# Nanobody design against tail protein X

The target is tail protein X from Gammaproteobacteria, possibly just one domain of it.

Target sequence: MRCNVRYRTKTGDMLDAICHVYYKGRPNATEAVLEANPFLAKVGPLLPEGTLIELPDLPSLEDKSTVVLWS

Starting nanobody: QVQLVESGGGLVQAGGSLRLSCAASGRTSSIVTMGWFRQAPGKERDIVAAIAVASGTTYYADSVKGRFTISRDNAKNTVYLQMNSLKPEDTAVYYCNAKVYDEEEFDLENSWGQGTQVTVSS

Folding the sequences together gives this model.
């Protein structure tokens, strides 16, 4: 069983910025992270310093367009 | 290696307004949030406002909601803090902040400006 990556926040960390960077702009990443970290939904967009966030692996987006690029 | 330069601080009467500016230079494409913190004498540095670069999501401390507005000029990598209805308790050194992403390891680091003094007299 693989463990999720965990990130401990620093002063000024915003959840959607963390998700945007970690998941490289993947849509709905913040919502998926909130499912894995349900307590965070009540905290708001700015996270207290020292908050531990589980960053789950998300299913790959469909790559049909990228297959065209290499064949 | 982001560098931040604040301007716009000064002395103002209670009820007045100031606009702070912060221009970012260097590795600005790695900036993921920008914001403002303040530190009054004998107190810790506290968040005032922040803005996420990609989403535009904003945050305001409860003590400044409805009085302060953060905005960003994407083309210039410049963040502004419009401060209205200023009170003596807003007196502090205001620091510009940028959160910078390190692509080699997943890490988000704070970069800070030199600070600009805001003094609100009664």
């Amino acid at each position: 069983m693989r463990c999720n990556v965990r990130y401990r926040t620093k002063t000024g960390d915003m959840l959607d910025a963390i998700c945007h960077v970690y998941y490289k702009g993947r849509p709905n990443a913040t919502e998926a992270v909130l499912e894995a970290n349900p307590f965070l939904a009540k905290v708001g967009p700015l996270l207290p310093e020292g908050t531990l966030i589980e960053l789950p692996d998300l299913p790959s987006l469909e790559d049909k367009s990228t297959v065209v690029l290499w064949s | 290696q982001v560098q931040l330069v604040e301007s716009g601080g000064g002395l103002v009467q209670a009820g007045g307004s100031l606009r702070l500016s912060c221009a970012a230079s260097g590795r600005t494409s790695s900036i993921v949030t920008m914001g403002w913190f303040r530190q009054a004498p004998g107190k810790e540095r506290d968040i005032v406002a922040a803005i996420a670069v990609a989403s535009g999501t904003t945050y305001y401390a409860d003590s400044v909601k409805g009085r302060f507005t953060i905005s960003r000029d994407n083309a210039k990598n410049t963040v502004y803090l419009q401060m209205n209805s200023l009170k003596p308790e807003d007196t502090a050194v205001y620091y510009c902040n940028a959160k910078v992403y390190d692509e080699e390891e997943f890490d988000l680091e704070n970069s800070w400006g030199q600070g600009t003094q805001v003094t609100v007299s009664s």

The target's site combines a loop from Lys10 to Met14, a helical stretch from Asp16 to Tyr22, strand residues Tyr7 and Leu55, and another loop carrying Pro45 and Leu46.

All structures and outcomes come from computation, not experiment. Numbering is sequential along each chain, with no antibody scheme. Mutations are always in the binder, and each candidate is built on and compared with the baseline, the best design so far.

## Candidate 1

Problem: What follows from mutating aspartate 107 to tryptophan and leucine 108 to aspartate in CDR3?

Solution: The candidate underperforms in silico. Trp107 touches target Tyr7 but forfeits the salt bridge to target Lys10. Asp108 loses leucine's nonpolar contacts and backbone hydrogen bond, and sits near target Asp13, which probably repels it.

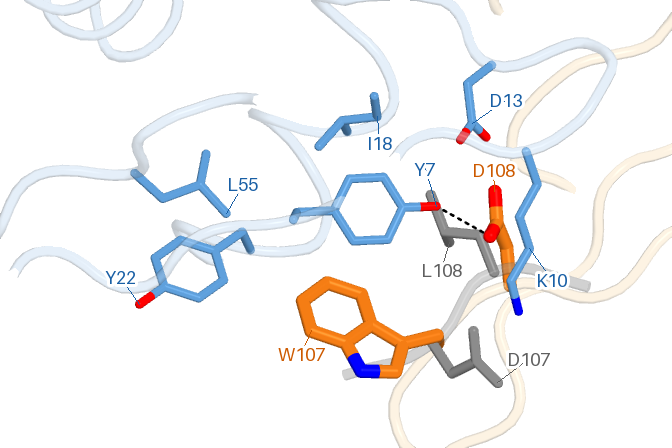
Binder Trp107 and Asp108 near target Tyr7, Lys10 and Asp13, with old side chains gray, new ones orange and target residues blue. Here and below, any dashes link polar atoms that lie close in one sampled model; the text follows the consensus of the predictions, so the two can differ.

## Candidate 2

Problem: How do alanine 54 to proline (CDR2) and tyrosine 101 to glutamate (CDR3) fare?

Solution: Predicted affinity is higher, and this becomes the baseline. Position 54 still meets target His20, and 101 target Val21. Proline may stiffen the loop, but the contacts do not explain the gain or identify the mutation responsible.

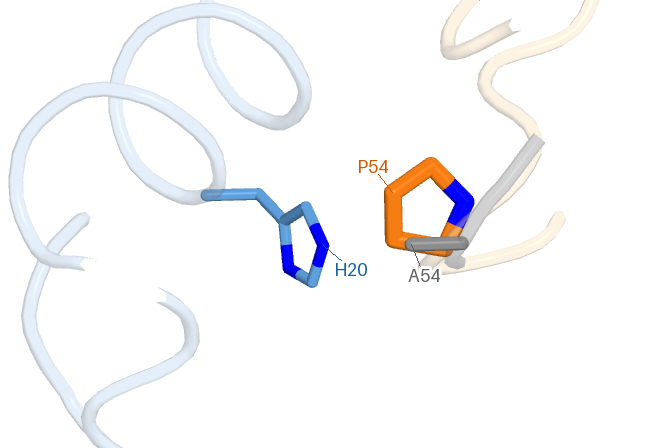
Alanine 54 to proline, beside target His20.

## Candidate 3

Problem: What about threonine 57 to glutamine, tyrosine 59 to serine and phenylalanine 106 to glutamate?

Solution: The candidate ranks far lower and cannot be placed reliably. Binder Tyr59 had covered target Pro45 and Leu46, and Phe106 target Tyr7, Val21, Tyr22 and Leu55. Polar replacements plausibly suit these hydrophobic patches poorly.

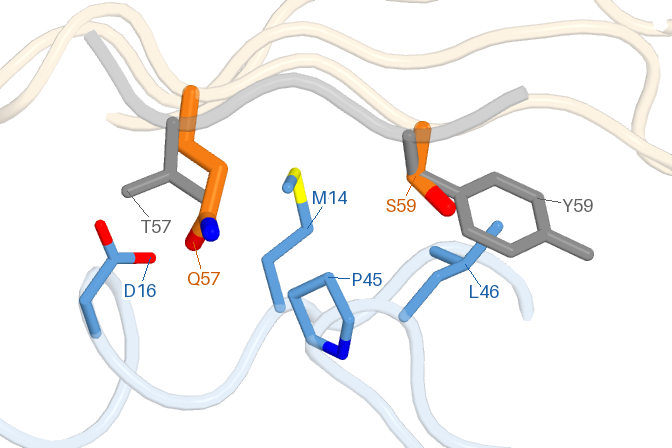
Binder Gln57 and Ser59 with target Met14, Asp16, Pro45 and Leu46.

## Candidate 4

Problem: What does asparagine 110 to aspartate do in CDR3?

Solution: It is predicted to strengthen binding and joins the baseline. The hydrogen bond to target Thr11's backbone disappears, while binder Leu108 gains contact with target Ala17. That bond seems dispensable, though the cause of the gain is unclear.

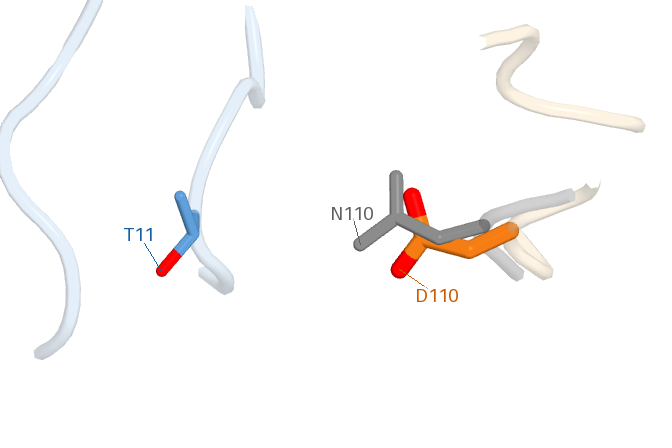
Asparagine 110 to aspartate, near target Thr11.

## Candidate 5

Problem: How do alanine 52 to glutamine and glutamate 101 to aspartate compare with the baseline?

Solution: Predicted affinity is much lower. Asp101 still touches target Val21, but Gln52 leaves target Met14 for Asp16 and Ala17. Binder Val32, Thr33 and Ser55 also lose interactions, suggesting crowding by the larger side chain.

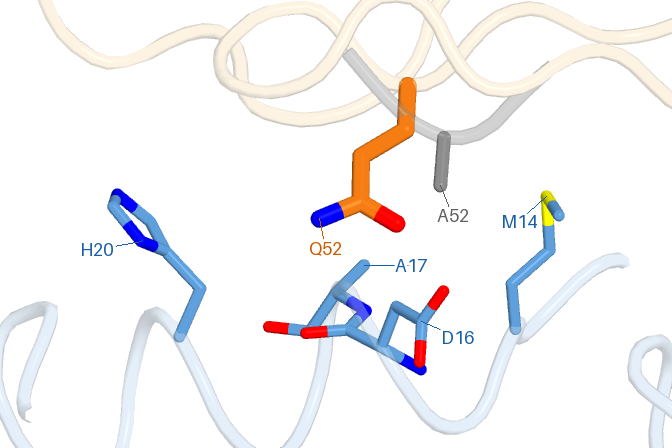
Alanine 52 to glutamine, among target Met14, Asp16, Ala17 and His20.

## Candidate 6

Problem: What happens with threonine 57 to isoleucine, tyrosine 59 to valine and glutamate 101 to leucine?

Solution: The candidate underperforms badly in silico, yielding no dependable complex. Isoleucine cannot reproduce threonine's hydrogen bond to target Asp16, and valine may be too short to cover target Pro45 and Leu46.

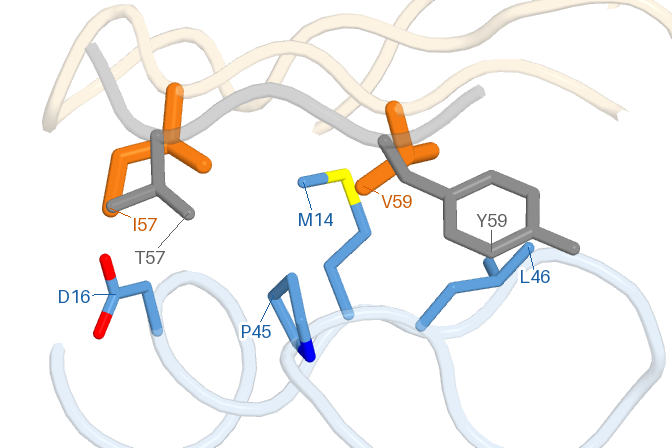
Binder Ile57 and Val59 with target Asp16, Pro45 and Leu46.

## Candidate 7

Problem: How do valine 32 to isoleucine (CDR1), proline 54 to isoleucine and glutamate 101 to tyrosine perform?

Solution: They are predicted to weaken binding greatly. Each position keeps its partners, but binder Leu108 moves from target Ala17 and Val21 toward Tyr7. Added bulk may disturb the fit against the helix.

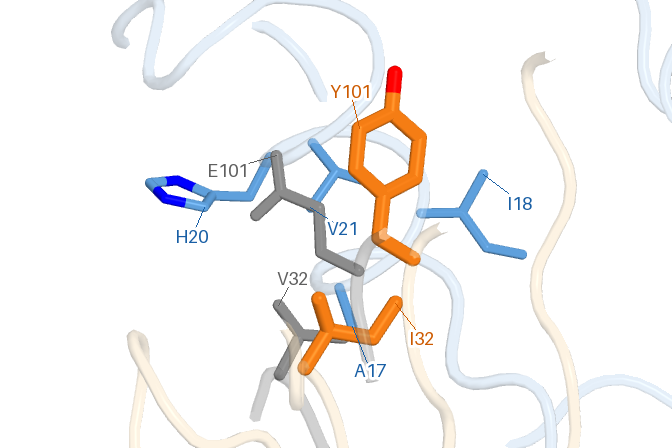
Binder Ile32 and Tyr101 near target Ala17, His20 and Val21.

## Candidate 8

Problem: What results from alanine 52 to arginine, phenylalanine 106 to histidine and leucine 108 to glutamate?

Solution: The candidate ranks much lower, and its placement is uncertain. All three mutations put polar groups where nonpolar side chains met the target, including at Met14, Ile18 and Val21, which probably undermines packing.

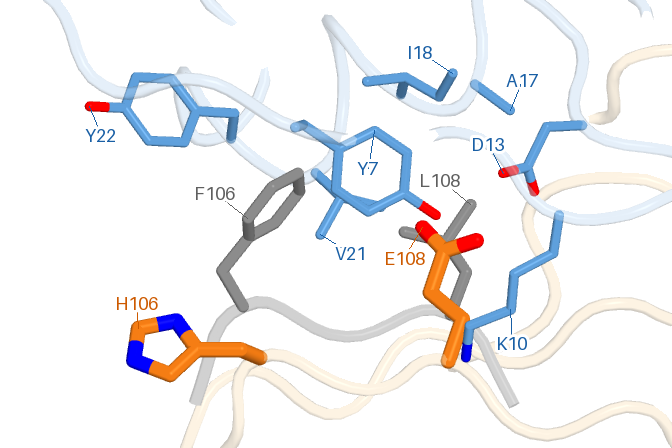
Binder His106 and Glu108, overlaid on the baseline's pose, with target Tyr7, Ile18, Val21 and Tyr22.

## Candidate 9

Problem: In CDR2, what do alanine 50 to valine, threonine 58 to asparagine and tyrosine 59 to phenylalanine do?

Solution: They are predicted to impair binding. Val50 gains contact with target Met14 and Leu46, and position 58 stays peripheral. Phe59 keeps target Leu46 but loses Pro45, hinting that tyrosine's hydroxyl provides useful reach.

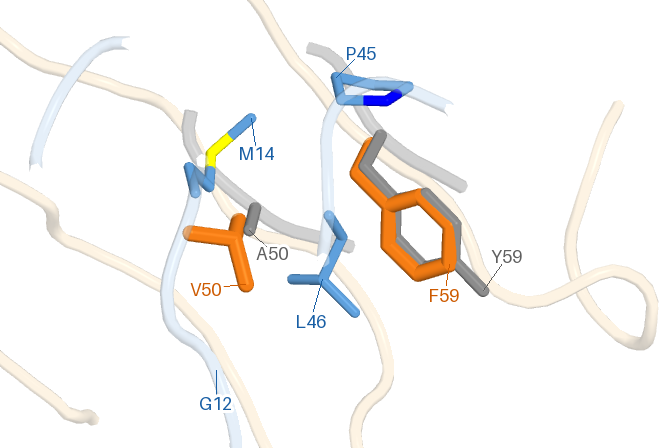
Binder Val50 and Phe59 near target Met14, Pro45 and Leu46.

## Candidate 10

Problem: Where do tyrosine 59 to glycine, lysine 99 to asparagine and phenylalanine 106 to aspartate leave the design?

Solution: It ranks far lower. Both aromatic anchors go, as does binder Lys99's salt bridge to target Asp13. Binder Asp107 and Leu108 also release target Lys10, suggesting that the nanobody shifts.

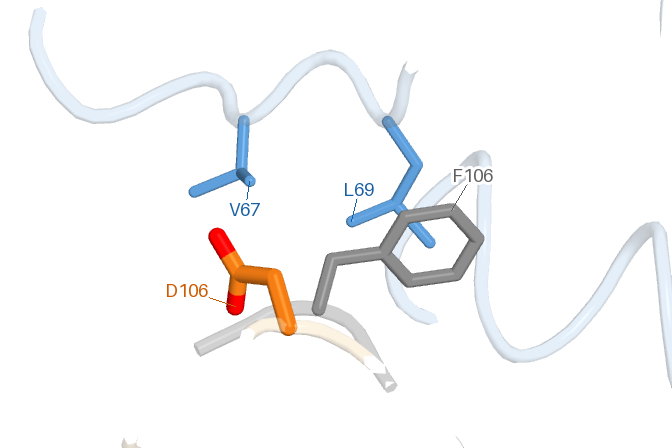
Phenylalanine 106 to aspartate, with the old binder overlaid on the new pose, and target Val67 and Leu69.

## Candidate 11

Problem: What is the effect of threonine 58 to tyrosine and leucine 108 to tyrosine?

Solution: Predicted affinity falls sharply. Position 58 still only grazes the target. Tyr108 adds a hydrogen bond to target Asp13 but loses target Ala17 and Ile18, so the ring may fit worse than leucine.

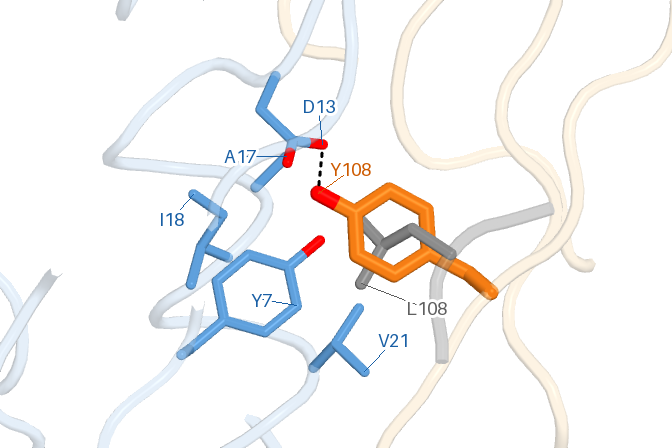
Leucine 108 to tyrosine, among target Asp13, Ala17, Ile18 and Val21.

## Candidate 12

Problem: How does lysine 99 to tyrosine in CDR3 fare?

Solution: It is predicted to impair binding severely, with no trustworthy binding mode. Lysine paired with target Asp13, lay against Gly12 and hydrogen-bonded to Thr11's backbone. A neutral, bulky ring apparently cannot replace it.

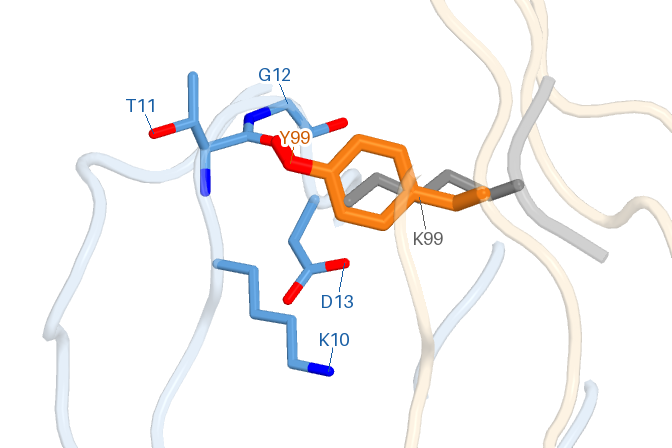
Lysine 99 to tyrosine, beside target Lys10 through Asp13.

## Candidate 13

Problem: What about threonine 57 to tyrosine and leucine 108 to methionine?

Solution: The pair underperforms in silico. Tyr57 touches target Asp16 without hydrogen bonding, and both it and binder Tyr59 lose target Pro45. Met108 trades target Ala17 for Tyr7. Either disturbance could be responsible.

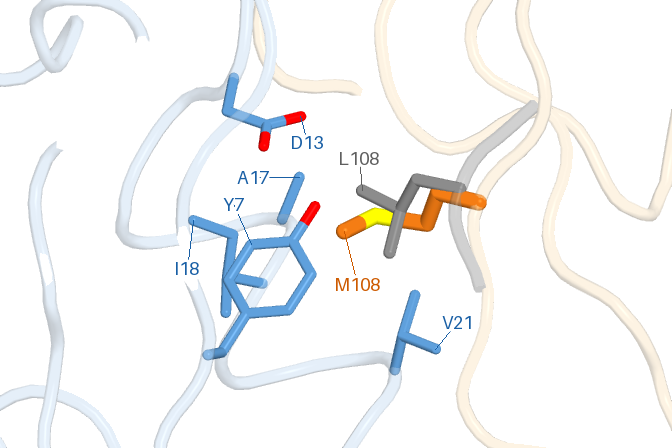
Leucine 108 to methionine, near target Tyr7, Ala17, Ile18 and Val21.

## Candidate 14

Problem: How do threonine 57 to leucine and leucine 108 to isoleucine rank?

Solution: They rank lower. Leu57 keeps target Pro45 but offers target Asp16 no polar partner. Ile108 loses target Ala17, so side-chain shape may matter as well as hydrophobicity.

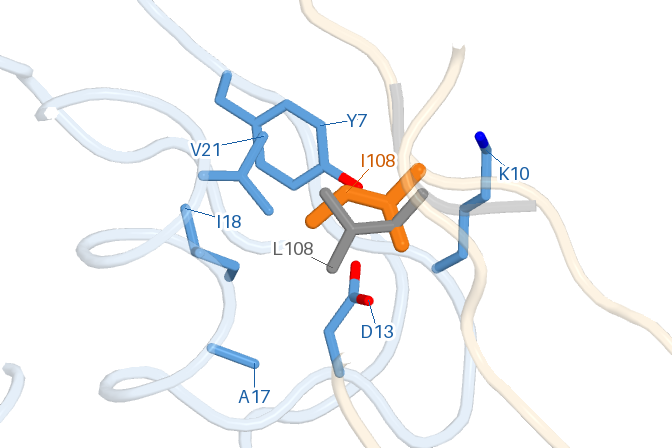
Leucine 108 to isoleucine, near target Ala17, Ile18 and Val21.

## Candidate 15

Problem: What comes of threonine 57 to arginine and glutamate 101 to tyrosine?

Solution: Predicted affinity is lower. Arg57 forms a salt bridge with target Asp16 and keeps Pro45, while Tyr101 still meets target Val21. Binder Leu108 loses target Ala17, but the contacts give no clear cause.

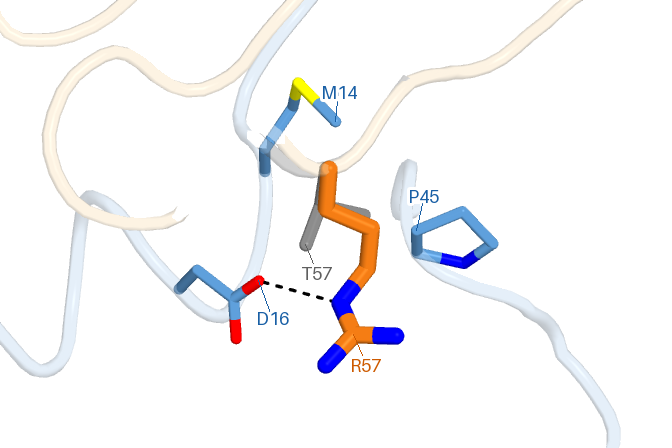
Threonine 57 to arginine, with target Met14, Asp16 and Pro45.

## Candidate 16

Problem: What does threonine 57 to histidine do alone?

Solution: It is predicted to weaken binding. The hydrogen bond to target Asp16 survives, but His57 and binder Tyr59 both lose target Pro45. As with tyrosine, a ring here seems to disrupt neighboring packing.

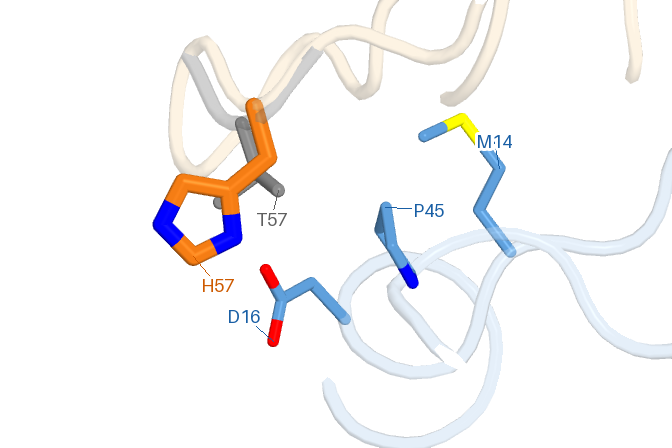
Threonine 57 to histidine, with target Met14, Asp16 and Pro45.

## Candidate 17

Problem: How do threonine 33 to valine (CDR1), serine 55 to arginine and threonine 57 to lysine fare?

Solution: The candidate outperforms the baseline in silico and replaces it. Arg55 turns a hydrogen bond to target Asp16 into salt bridges with Asp16 and Glu31. Lys57 gives up its predecessor's hydrogen bond but keeps target Pro45, and Val33 retains target Met14. Charge pairing plausibly helps, though no mutation is isolated.

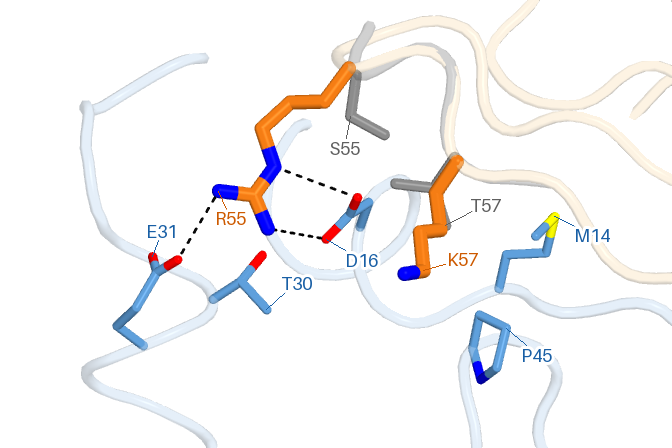
Binder Arg55 and Lys57 with target Asp16, Glu31 and Pro45.

## Candidate 18

Problem: What does alanine 52 to arginine do alone?

Solution: It ranks far lower. Arg52 keeps target Met14 and pairs with Asp16, but binder Pro54 loses target His20 and binder Arg55 loses target Glu31. The long side chain probably displaces its neighbors.

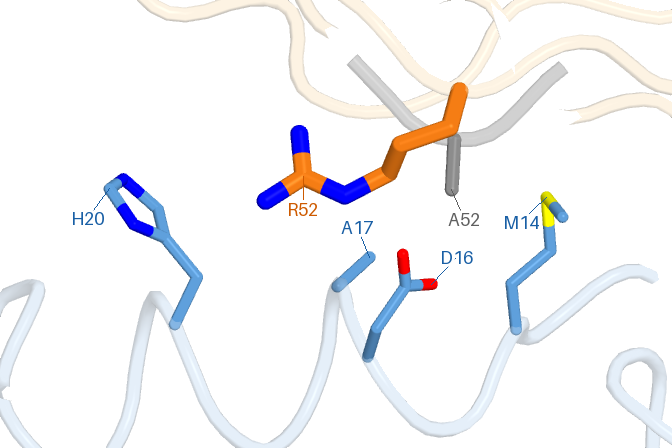
Alanine 52 to arginine, among target Met14, Asp16, Ala17 and His20.

## Candidate 19

Problem: What follows from glutamate 101 to phenylalanine and phenylalanine 106 to leucine?

Solution: Predicted affinity is much lower. Phe101 still touches target Val21, but Leu106 holds no consistent contact with the target. The patch around target Tyr7 and Tyr22 seems to need phenylalanine's broad, nonpolar ring.

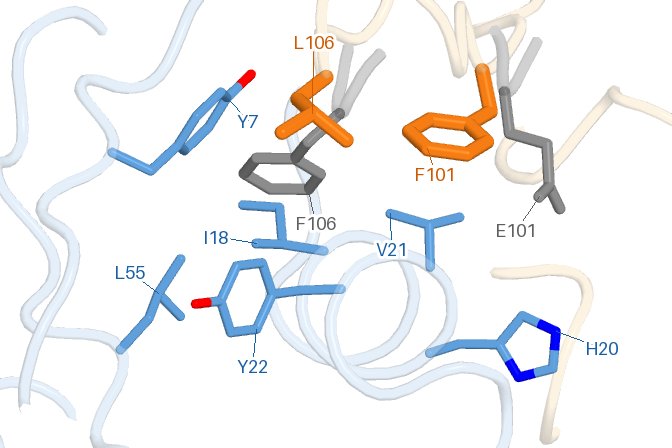
Binder Phe101 and Leu106 with target Tyr7, Val21, Tyr22 and Leu55.

## What the target wants

Candidate 17 is the best overall, carrying Val33, Pro54, Arg55, Lys57, Glu101 and Asp110. It ranks far above the start, and its predicted interface is moderately confident.

Final sequence: QVQLVESGGGLVQAGGSLRLSCAASGRTSSIVVMGWFRQAPGKERDIVAAIAVPRGKTYYADSVKGRFTISRDNAKNTVYLQMNSLKPEDTAVYYCNAKVEDEEEFDLEDSWGQGTQVTVSS

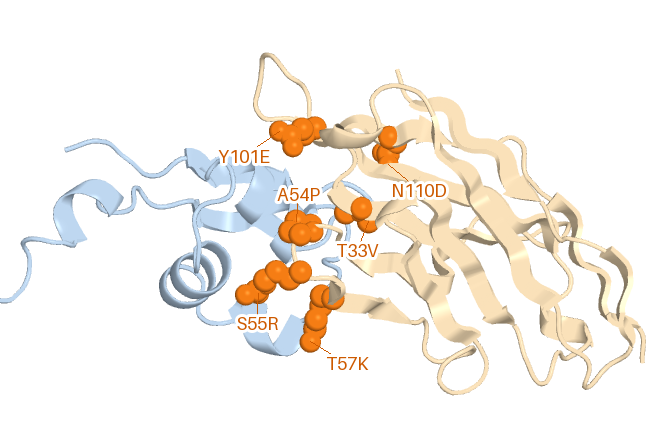
The final complex, target pale blue and binder pale orange, with side chains that differ from the start as orange spheres.

The predictions favor hydrophobic anchors on the binder: Phe106 against target Tyr7, Val21, Tyr22 and Leu55, Leu108 against the target helix, and Tyr59 over target Pro45 and Leu46. These were only replaced alongside other mutations, so their individual importance is inferred.

They also favor complementary charges: binder Lys99 for target Asp13, binder Asp107 for target Lys10, and binder Arg55 for target Asp16 and Glu31. In the binder, they disfavor large side chains at 52, rings at 57 and acids at 106 or 108. A new salt bridge or hydrogen bond is not enough on its own, especially when the surrounding fit suffers.